# Reading a minibinder's interface with ArsC2

Near the C-terminus of the bacterial arsenate-mycothiol transferase ArsC2, an aspartate offers its negative charge from a helix. It marks one end of a largely helical site, where a 94-residue minibinder rests its second and fourth helices. Every structure and every shift in binding described here comes from computation, and none has been measured.

The target's sequence: MSENKKRVLILCTGNSCRSQMAEVIWNDLGEGRWEAFSAGSDPSGYVHPMAIELLKEFELPTEGLTSKSITEFDGQEFDLVVTVCDNAKTACPVFPGASRVLHWPFEDPNDAEGSDEDKMKVFRSVADLIRGRIGAYLAKLKDDDCV

The binder's starting sequence: DNPLGFTKEQKEIINKTFVKYYVLAFKEFRRIYGLSYIPMKLYPKFERILYRKVKKDKEFMSFLEKNKIDYVDAFMQFAMYQQKNPKLFKKLLQ

A model of the two together, with the target as the first chain:
Amino acid sequence: MSENKKRVLILCTGNSCRSQMAEVIWNDLGEGRWEAFSAGSDPSGYVHPMAIELLKEFELPTEGLTSKSITEFDGQEFDLVVTVCDNAKTACPVFPGASRVLHWPFEDPNDAEGSDEDKMKVFRSVADLIRGRIGAYLAKLKDDDCV
Amino acid sequence: DNPLGFTKEQKEIINKTFVKYYVLAFKEFRRIYGLSYIPMKLYPKFERILYRKVKKDKEFMSFLEKNKIDYVDAFMQFAMYQQKNPKLFKKLLQ
């Protein structure tokens, strides 16, 4: 029984930027073997327009993305929980009953200062690092599982 | 800024090692796929080539183990280094 997808919950505070981008990127890079979800401990109520713009640049789907509470996943099981908050600035949320937890801090691109162009550069930089981290993780898992 | 908490010596070893294997992995990727860049959809293929090459470096893998450094954290140190040195990588991959 290996046809079931592995499930990952990606957590941030607001669920508007980093965790939204990570969810969509993970679903793409997971190549049908992963199902990714995201949530926030204090959801902002919106998905940041620059996060949506970057996902479209990556040619990734953006339909149905919502900022939502971690409590929407109460009672569910996940193979992996990943926090993406910057621990130096904000305490990361905890999901009770997670069987495995990883902490992958990323800079909050919403903290960027300057013009929209300057902010977009920060969003792109963070998105590239999120993609790189997820990609490296999945590449290692695939190769370590190969006989 | 040092979000991964590596020492200067650890960063130097990690970055030097990944530069070597990134170049080798990209040459193999280019040979297999005939492309001079890595499109988003092929990034998983490239990253597996890279991991397989790094994994075979017994000295580097021993260094990671002795220092309790996860491969993905080491890769992230390299990824940040790559972001800060775009001209170098453009030249290296010609």
């Amino acid at each position: 029984m290996s046809e079931n997808k592995k499930r990952v919950l990606i957590l941030c505070t607001g669920n508007s930027c980093r965790s939204q981008m990570a969810e969509v990127i993970w679903n793409d890079l997971g190549e049908g073997r992963w199902e990714a979800f995201s949530a926030g401990s204090d959801p902002s109520g919106y998905v940041h327009p620059m996060a949506i713009e970057l996902l479209k640049e990556f040619e990734l789907p953006t339909e149905g993305l919502t900022s939502k509470s971690i409590t929407e996943f109460d009672g569910q099981e996940f193979d992996l929980v990943v926090t993406v908050c910057d621990n130096a600035k904000t305490a990361c949320p905890v999901f009770p009953g997670a069987s495995r937890v990883l902490h992958w801090p990323f800079e909050d691109p919403n903290d960027a200062e300057g013009s929209d162009e300057d902010k977009m550069k920060v969003f792109r930089s963070v998105a590239d690092l999120i993609r790189g981290r997820i990609g490296a993780y999945l590449a290692k898992l695939k190769d370590d599982d190969c006989v | 800024d040092n979000p991964l908490g590596f020492t200067k010596e650890q960063k130097e070893i990690i970055n030097k090692t990944f530069v070597k294997y990134y170049v080798l992995a990209f040459k193999e990727f280019r040979r297999i796929y005939g492309l001079s860049y890595i499109p988003m959809k092929l990034y998983p293929k490239f990253e597996r080539i890279l991991y397989r090459k790094v994994k075979k470096d017994k000295e580097f893998m021993s260094f990671l183990e002795k220092n309790k450094i996860d491969y993905v954290d080491a890769f992230m140190q390299f990824a940040m280094y790559q972001q800060k040195n775009p001209k170098l990588f453009k030249k290296l991959l010609q």

Each mutant is made from the working design, meaning the best so far, and compared with it.

## Polar contacts at either end of the site

What happens when Gln83Leu puts a hydrocarbon in place of an amide on binder helix 4? The modelled interaction gets weaker. Glutamine hydrogen-bonds to the backbone and side chain of target Ser125 and rests against Leu129. Leucine touches both residues and also target Asp128, but cannot form those hydrogen bonds, which probably accounts for the loss.

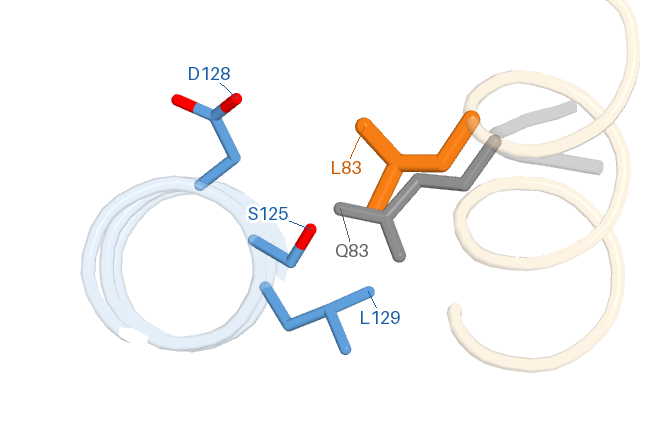
Gln83Leu is shown with the old side chain in gray, the new one in orange, and target Ser125, Asp128 and Leu129 in blue. Here and below, any dashes link polar atoms that lie close in one sampled model; only those that persist from model to model count as bonds in the text.

How does Lys55Tyr, on binder helix 2, fare? Predicted binding weakens. Lysine forms salt bridges with target Asp143 and Asp144, whereas the uncharged tyrosine finds no lasting partner. Binder Tyr51 also loses its hold on Asp144, and binder Arg52 its packing against Asp143, so the lysine may steady its neighbors.

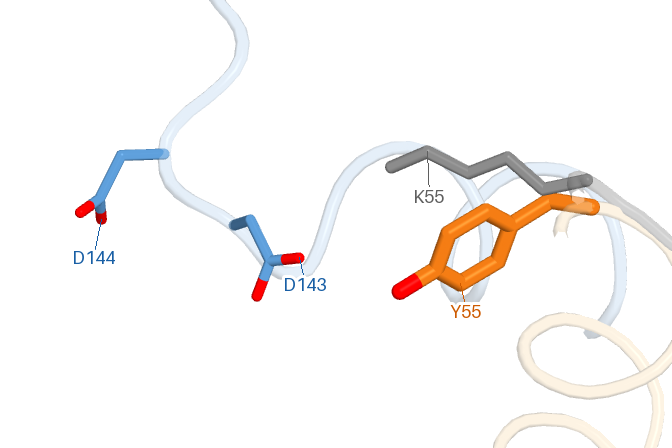
Lys55Tyr is shown with target Asp143 and Asp144.

What does an aromatic ring do on helix 4, in Gln83Tyr? It makes the modelled interaction much weaker. Tyrosine leans on target Ser125 but keeps neither the hydrogen bonds nor the contact with Leu129. Its hydroxyl, fixed at the end of a rigid ring, apparently cannot stand in for the amide.

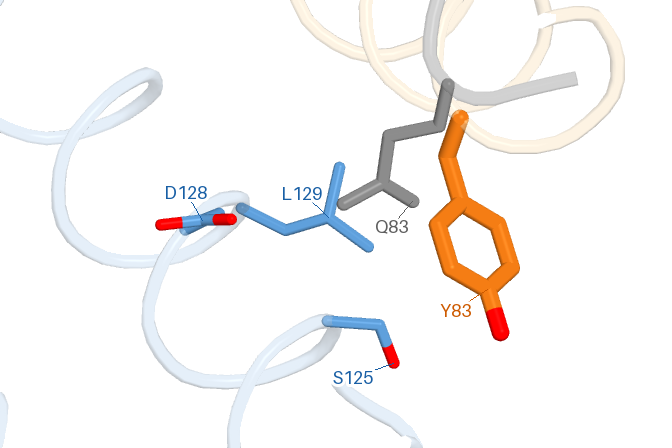
Gln83Tyr appears beside target Ser125, Asp128 and Leu129.

## Along the face of helix 4

How does the binder respond to Phe75Ile? The computed interaction gets weaker. Phenylalanine lies over target Gly132 and Ala136, small residues that leave room for a large side chain. Isoleucine reaches only Ala136, which binder Val72 no longer touches. The shorter, branched side chain may cover this surface poorly, and new contacts from binder Met40 to target Asp28, Leu29 and Leu60 do not make up the difference.

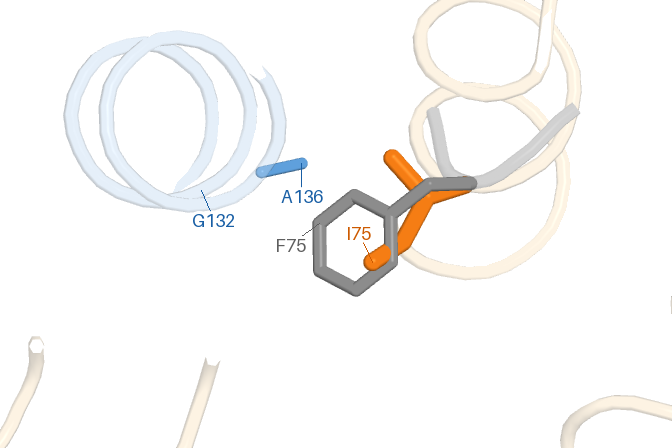
Phe75Ile is drawn with target Gly132 and Ala136.

What follows from a small polar residue, in Gln83Ser? Predicted binding drops sharply. Serine keeps a hydrogen bond to target Ser125 but loses the one to its backbone, and both this position and binder Met80 lose touch with target Leu129. Polarity without glutamine's reach seems insufficient.

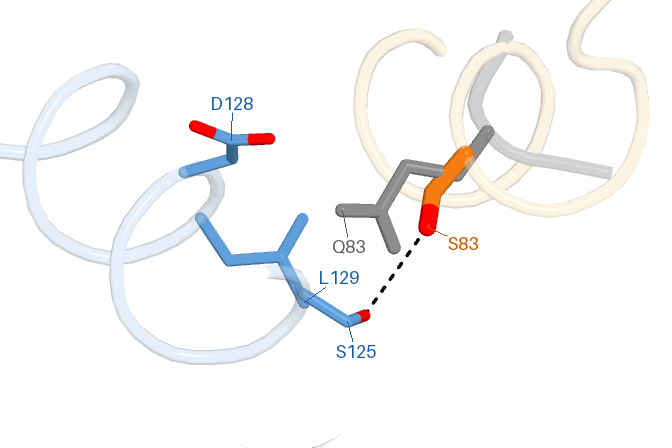
Gln83Ser is shown with target Ser125, Asp128 and Leu129.

And what of a long, charged residue, in Gln83Lys? The modelled interaction is far weaker. Lysine lies against target Ser125 and Leu129 and gains a salt bridge to Asp128. Like the other replacements, it lacks glutamine's bond to the Ser125 backbone, a plausible shared cause. The contacts do not explain why it fares worse than leucine.

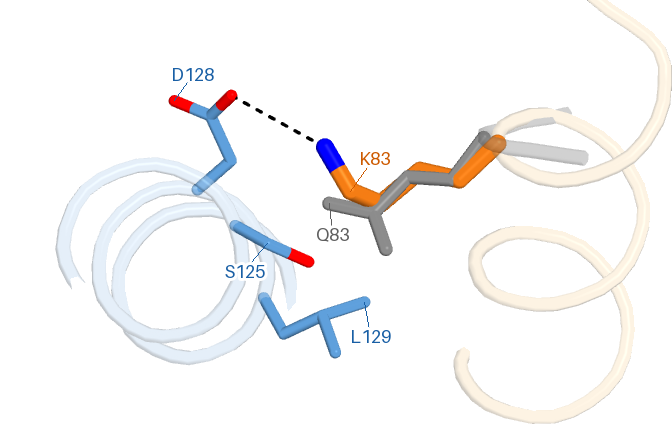
Gln83Lys appears with target Ser125, Asp128 and Leu129.

What is the effect of Val72Tyr? The predicted interaction weakens greatly. Valine nestles among target Arg133, Ala136 and Tyr137, while the mutant cannot be placed reliably on the target. A tyrosine ring may be too large for that space.

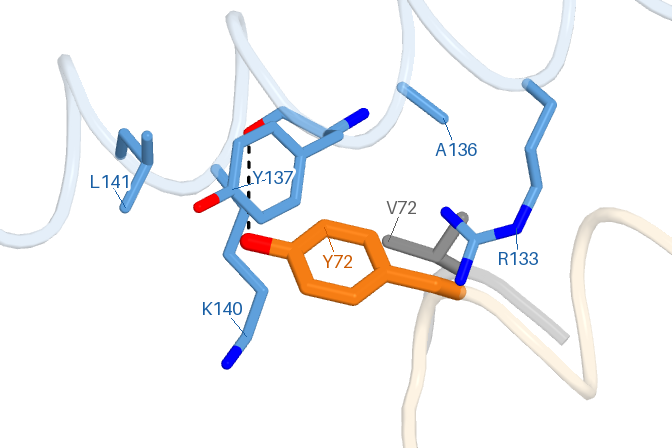
Val72Tyr is drawn with target Arg133, Ala136, Tyr137, Lys140 and Leu141.

Next door, what comes of Tyr71Gln? Modelled binding becomes much weaker. The binder's tyrosine rests on target Lys140, whose long hydrocarbon stem suits a flat ring. With glutamine, no dependable bound arrangement emerges, so loss of that packing is only a likely explanation.

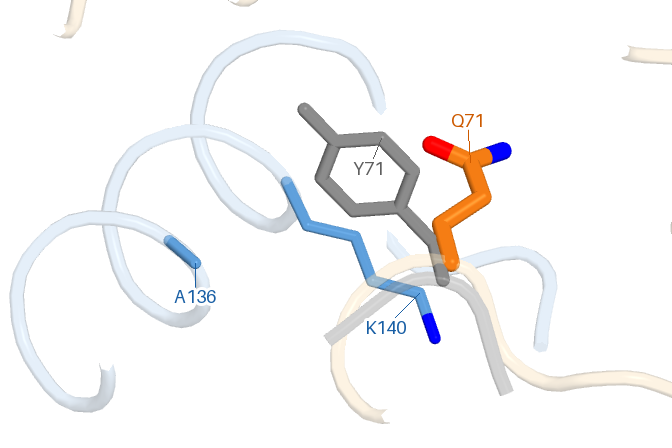
Tyr71Gln is shown with target Ala136 and Lys140.

## Along helix 2

What happens when Tyr51Lys brings another positive charge toward the target's aspartates? The computed interaction is far weaker. Tyrosine spreads across target Lys140, Asp143 and Asp144 and hydrogen-bonds to Asp144. The mutant's position on the target is uncertain, but the result suggests that charge cannot replace the ring and its hydroxyl.

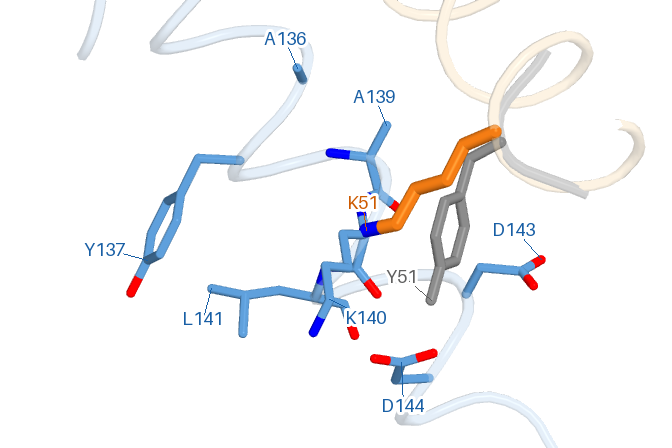
Tyr51Lys is overlaid on the earlier design's pose, with target residues including Lys140, Asp143 and Asp144.

How does an exchange of basic residues, Arg52Lys, turn out? Predicted binding stays about the same, and the working design keeps arginine. Lysine still touches target Asp143 but loses the salt bridge, as does binder Arg48. Binder Tyr51 also stops packing against target Asp144, while binder Met40 gains target Leu29. These particular salt bridges appear dispensable.

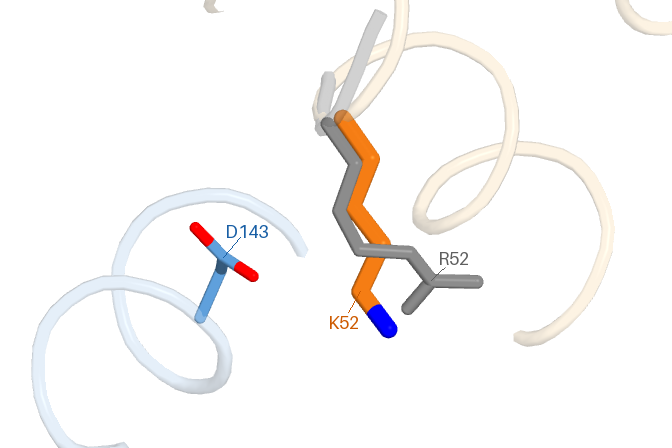
Arg52Lys appears beside target Asp143.

What about Arg52Tyr at the same position? The modelled interaction weakens. Tyrosine also touches target Asp143, and the same salt bridges disappear. This time binder Tyr51 additionally shifts its hydrogen bond from target Asp144 to Asp143. That rearrangement, or the missing positive charge beside an acidic patch, may separate this mutant from the lysine one.

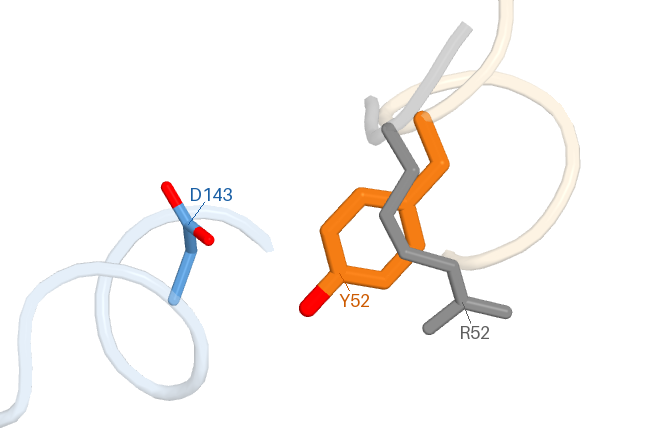
Arg52Tyr is drawn with target Asp143.

Toward the other end of the helix, what does Met40Leu do? It leaves computed binding essentially unchanged, and methionine stays. Both side chains lie against target Arg131, and leucine also reaches Phe58. Either hydrophobic residue seems to serve, and the added contact brings no evident benefit.

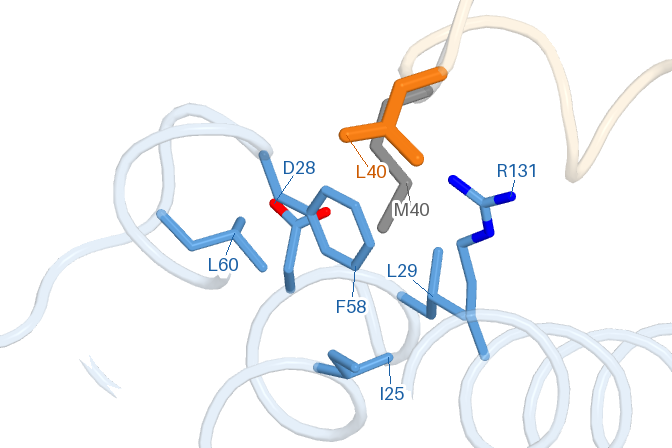
Met40Leu is shown with target Ile25, Asp28, Leu29, Phe58, Leu60 and Arg131.

## The glycine and alanine patch, and beyond

What results when Phe75Arg replaces a ring on binder helix 4 with a long, charged side chain? The modelled interaction gets much stronger, and this mutant becomes the working design. Arginine keeps the contact with target Ala136 and gives up Gly132. Elsewhere, binder Met40 gains target Leu29 and Leu60, and binder Tyr43 also meets Leu29.

Helix 2 may settle more snugly, but the contacts do not account for so large a gain. Arginine makes no salt bridge to the target, and the weaker Phe75Ile mutant shares all these changes except the Tyr43 contact.

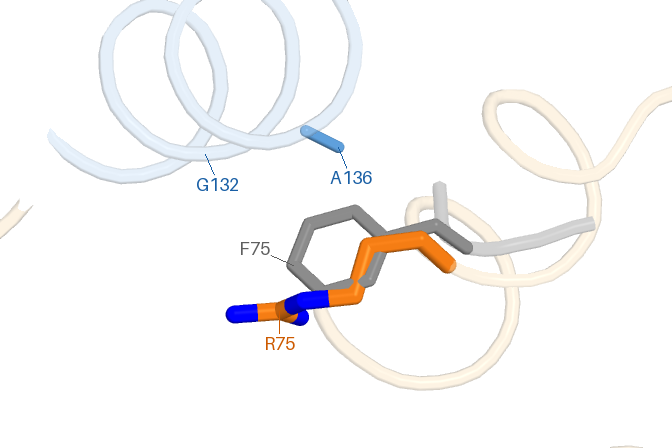
Phe75Arg appears with target Gly132 and Ala136.

With Arg75 in place, how does Glu47Asn on binder helix 2 fare? Predicted binding falls steeply. Glutamate lies against target Gly135, whereas the asparagine mutant has no trustworthy placement. Since glycine offers no side chain to meet a partner halfway, asparagine may be too short, and it is also less suited to a helix.

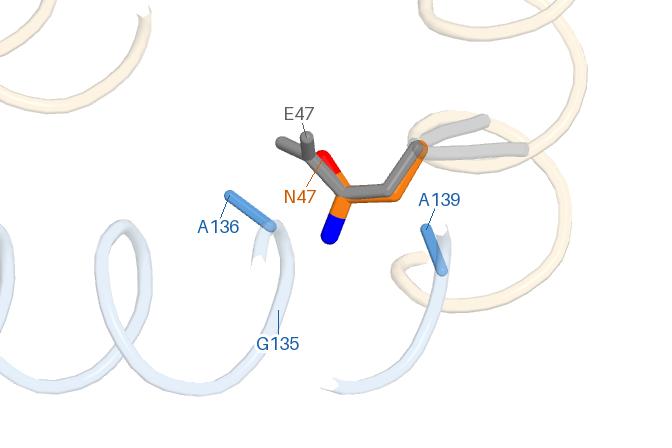
Glu47Asn is drawn with target Gly135, Ala136 and Ala139.

What does Leu88Lys do in binder helix 5? The modelled interaction holds about level, and the mutation is not kept. Neither residue makes a sustained contact with the target, which probably explains why such different chemistry is tolerated.

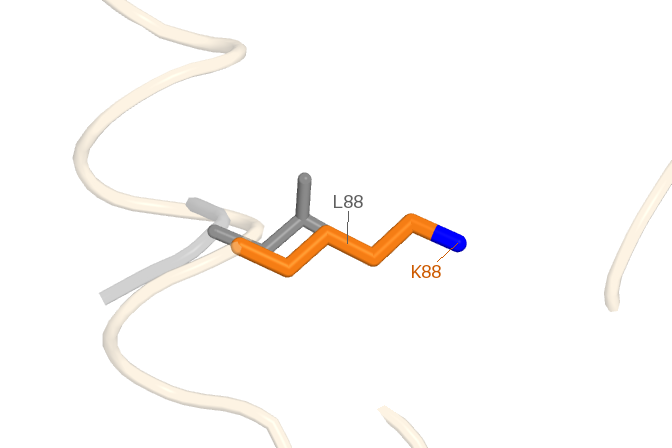
Leu88Lys is shown with no target residue near enough to draw.

Back on helix 2, what is the result of Glu47Met? Computed binding gets stronger, and Met47 joins Arg75 in the working design. Methionine keeps glutamate's contact with target Gly135 and extends to Ala136, while binder Tyr51 gains target Ala139. A long, flexible, nonpolar side chain plausibly suits this flat, uncharged patch, and a need for reach would also fit the asparagine result.

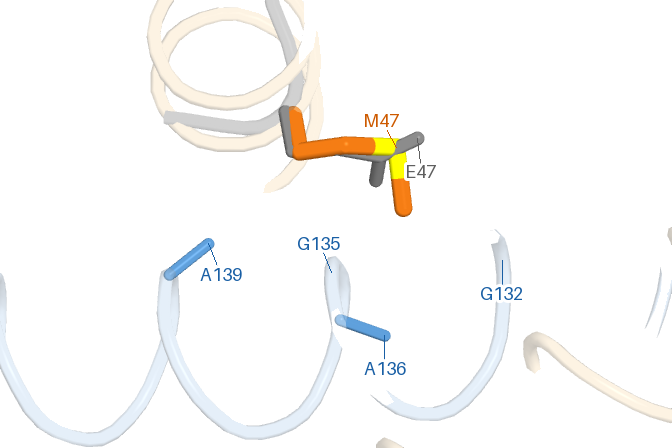
Glu47Met appears with target Gly132, Gly135, Ala136 and Ala139.

## Opposite target Lys140

In a binder carrying Glu47Met/Phe75Arg, what does Tyr71Asn do? It greatly weakens the predicted interaction. The ring that lies on target Lys140 gives way to a short amide, and the complex is too uncertain for new contacts to be read. As with glutamine, the missing aromatic surface is a likely cause.

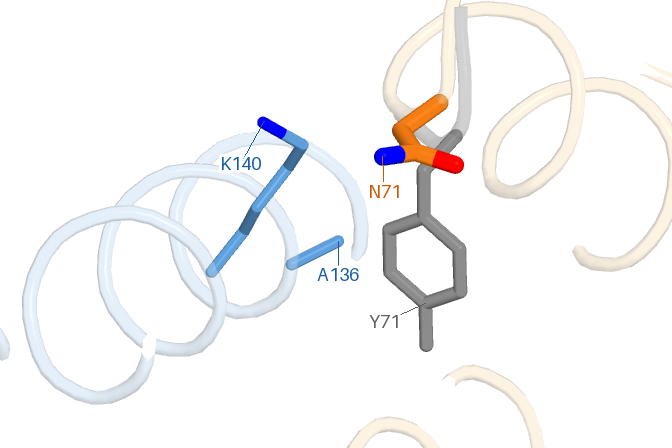
Tyr71Asn is overlaid on the earlier design's pose, with target Ala136 and Lys140.

How does Tyr71Thr, with its hydroxyl on a small branched side chain, compare with the working design? Modelled binding is much weaker. Without the tyrosine against target Lys140, the binder again finds no convincing placement. A hydroxyl alone seems unable to substitute for the ring's size and shape.

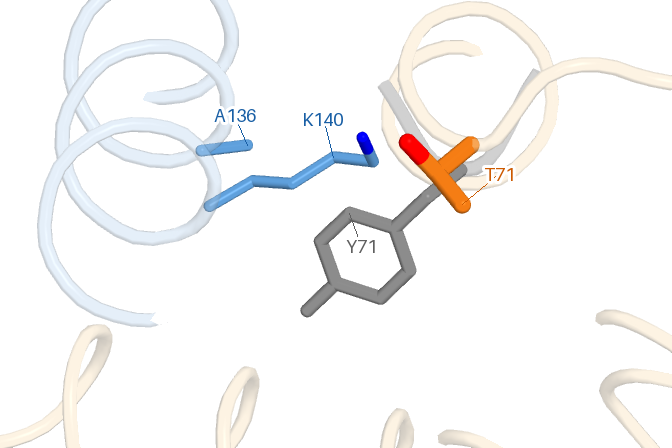
Tyr71Thr is drawn with target Ala136 and Lys140.

## The interface as a whole

The best design overall carries Glu47Met/Phe75Arg, and its modelled interaction is much stronger than that of the starting binder.

Its sequence: DNPLGFTKEQKEIINKTFVKYYVLAFKEFRRIYGLSYIPMKLYPKFMRILYRKVKKDKEFMSFLEKNKIDYVDARMQFAMYQQKNPKLFKKLLQ

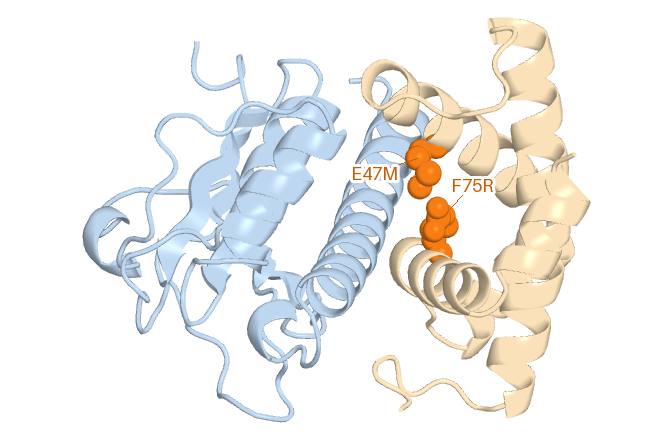
The final complex shows the target in pale blue, the binder in pale orange, and the side chains that differ from the start as orange spheres.

Over the target's central patch of glycines and alanines, the predictions favor long, flexible binder side chains: methionine at 47 and arginine at 75, although arginine's advantage remains unexplained. Around them, they favor tyrosines at binder positions 51 and 71 against target Lys140, and a compact valine at 72. At the ends of the site, they favor binder Gln83 for hydrogen bonding to target Ser125, and binder Lys55 for pairing with target Asp143 and Asp144.

There is more freedom at binder position 40, which accepts methionine or leucine, at 52, which accepts arginine or lysine, and at 88, away from the interface. The predictions argue against shorter residues at 47 or 75, a bulky ring at 72, nonaromatic polar replacements for Tyr51 or Tyr71, removing the positive charge at 52 or 55, and trading the hydrogen bonds of Gln83 for packing or a salt bridge.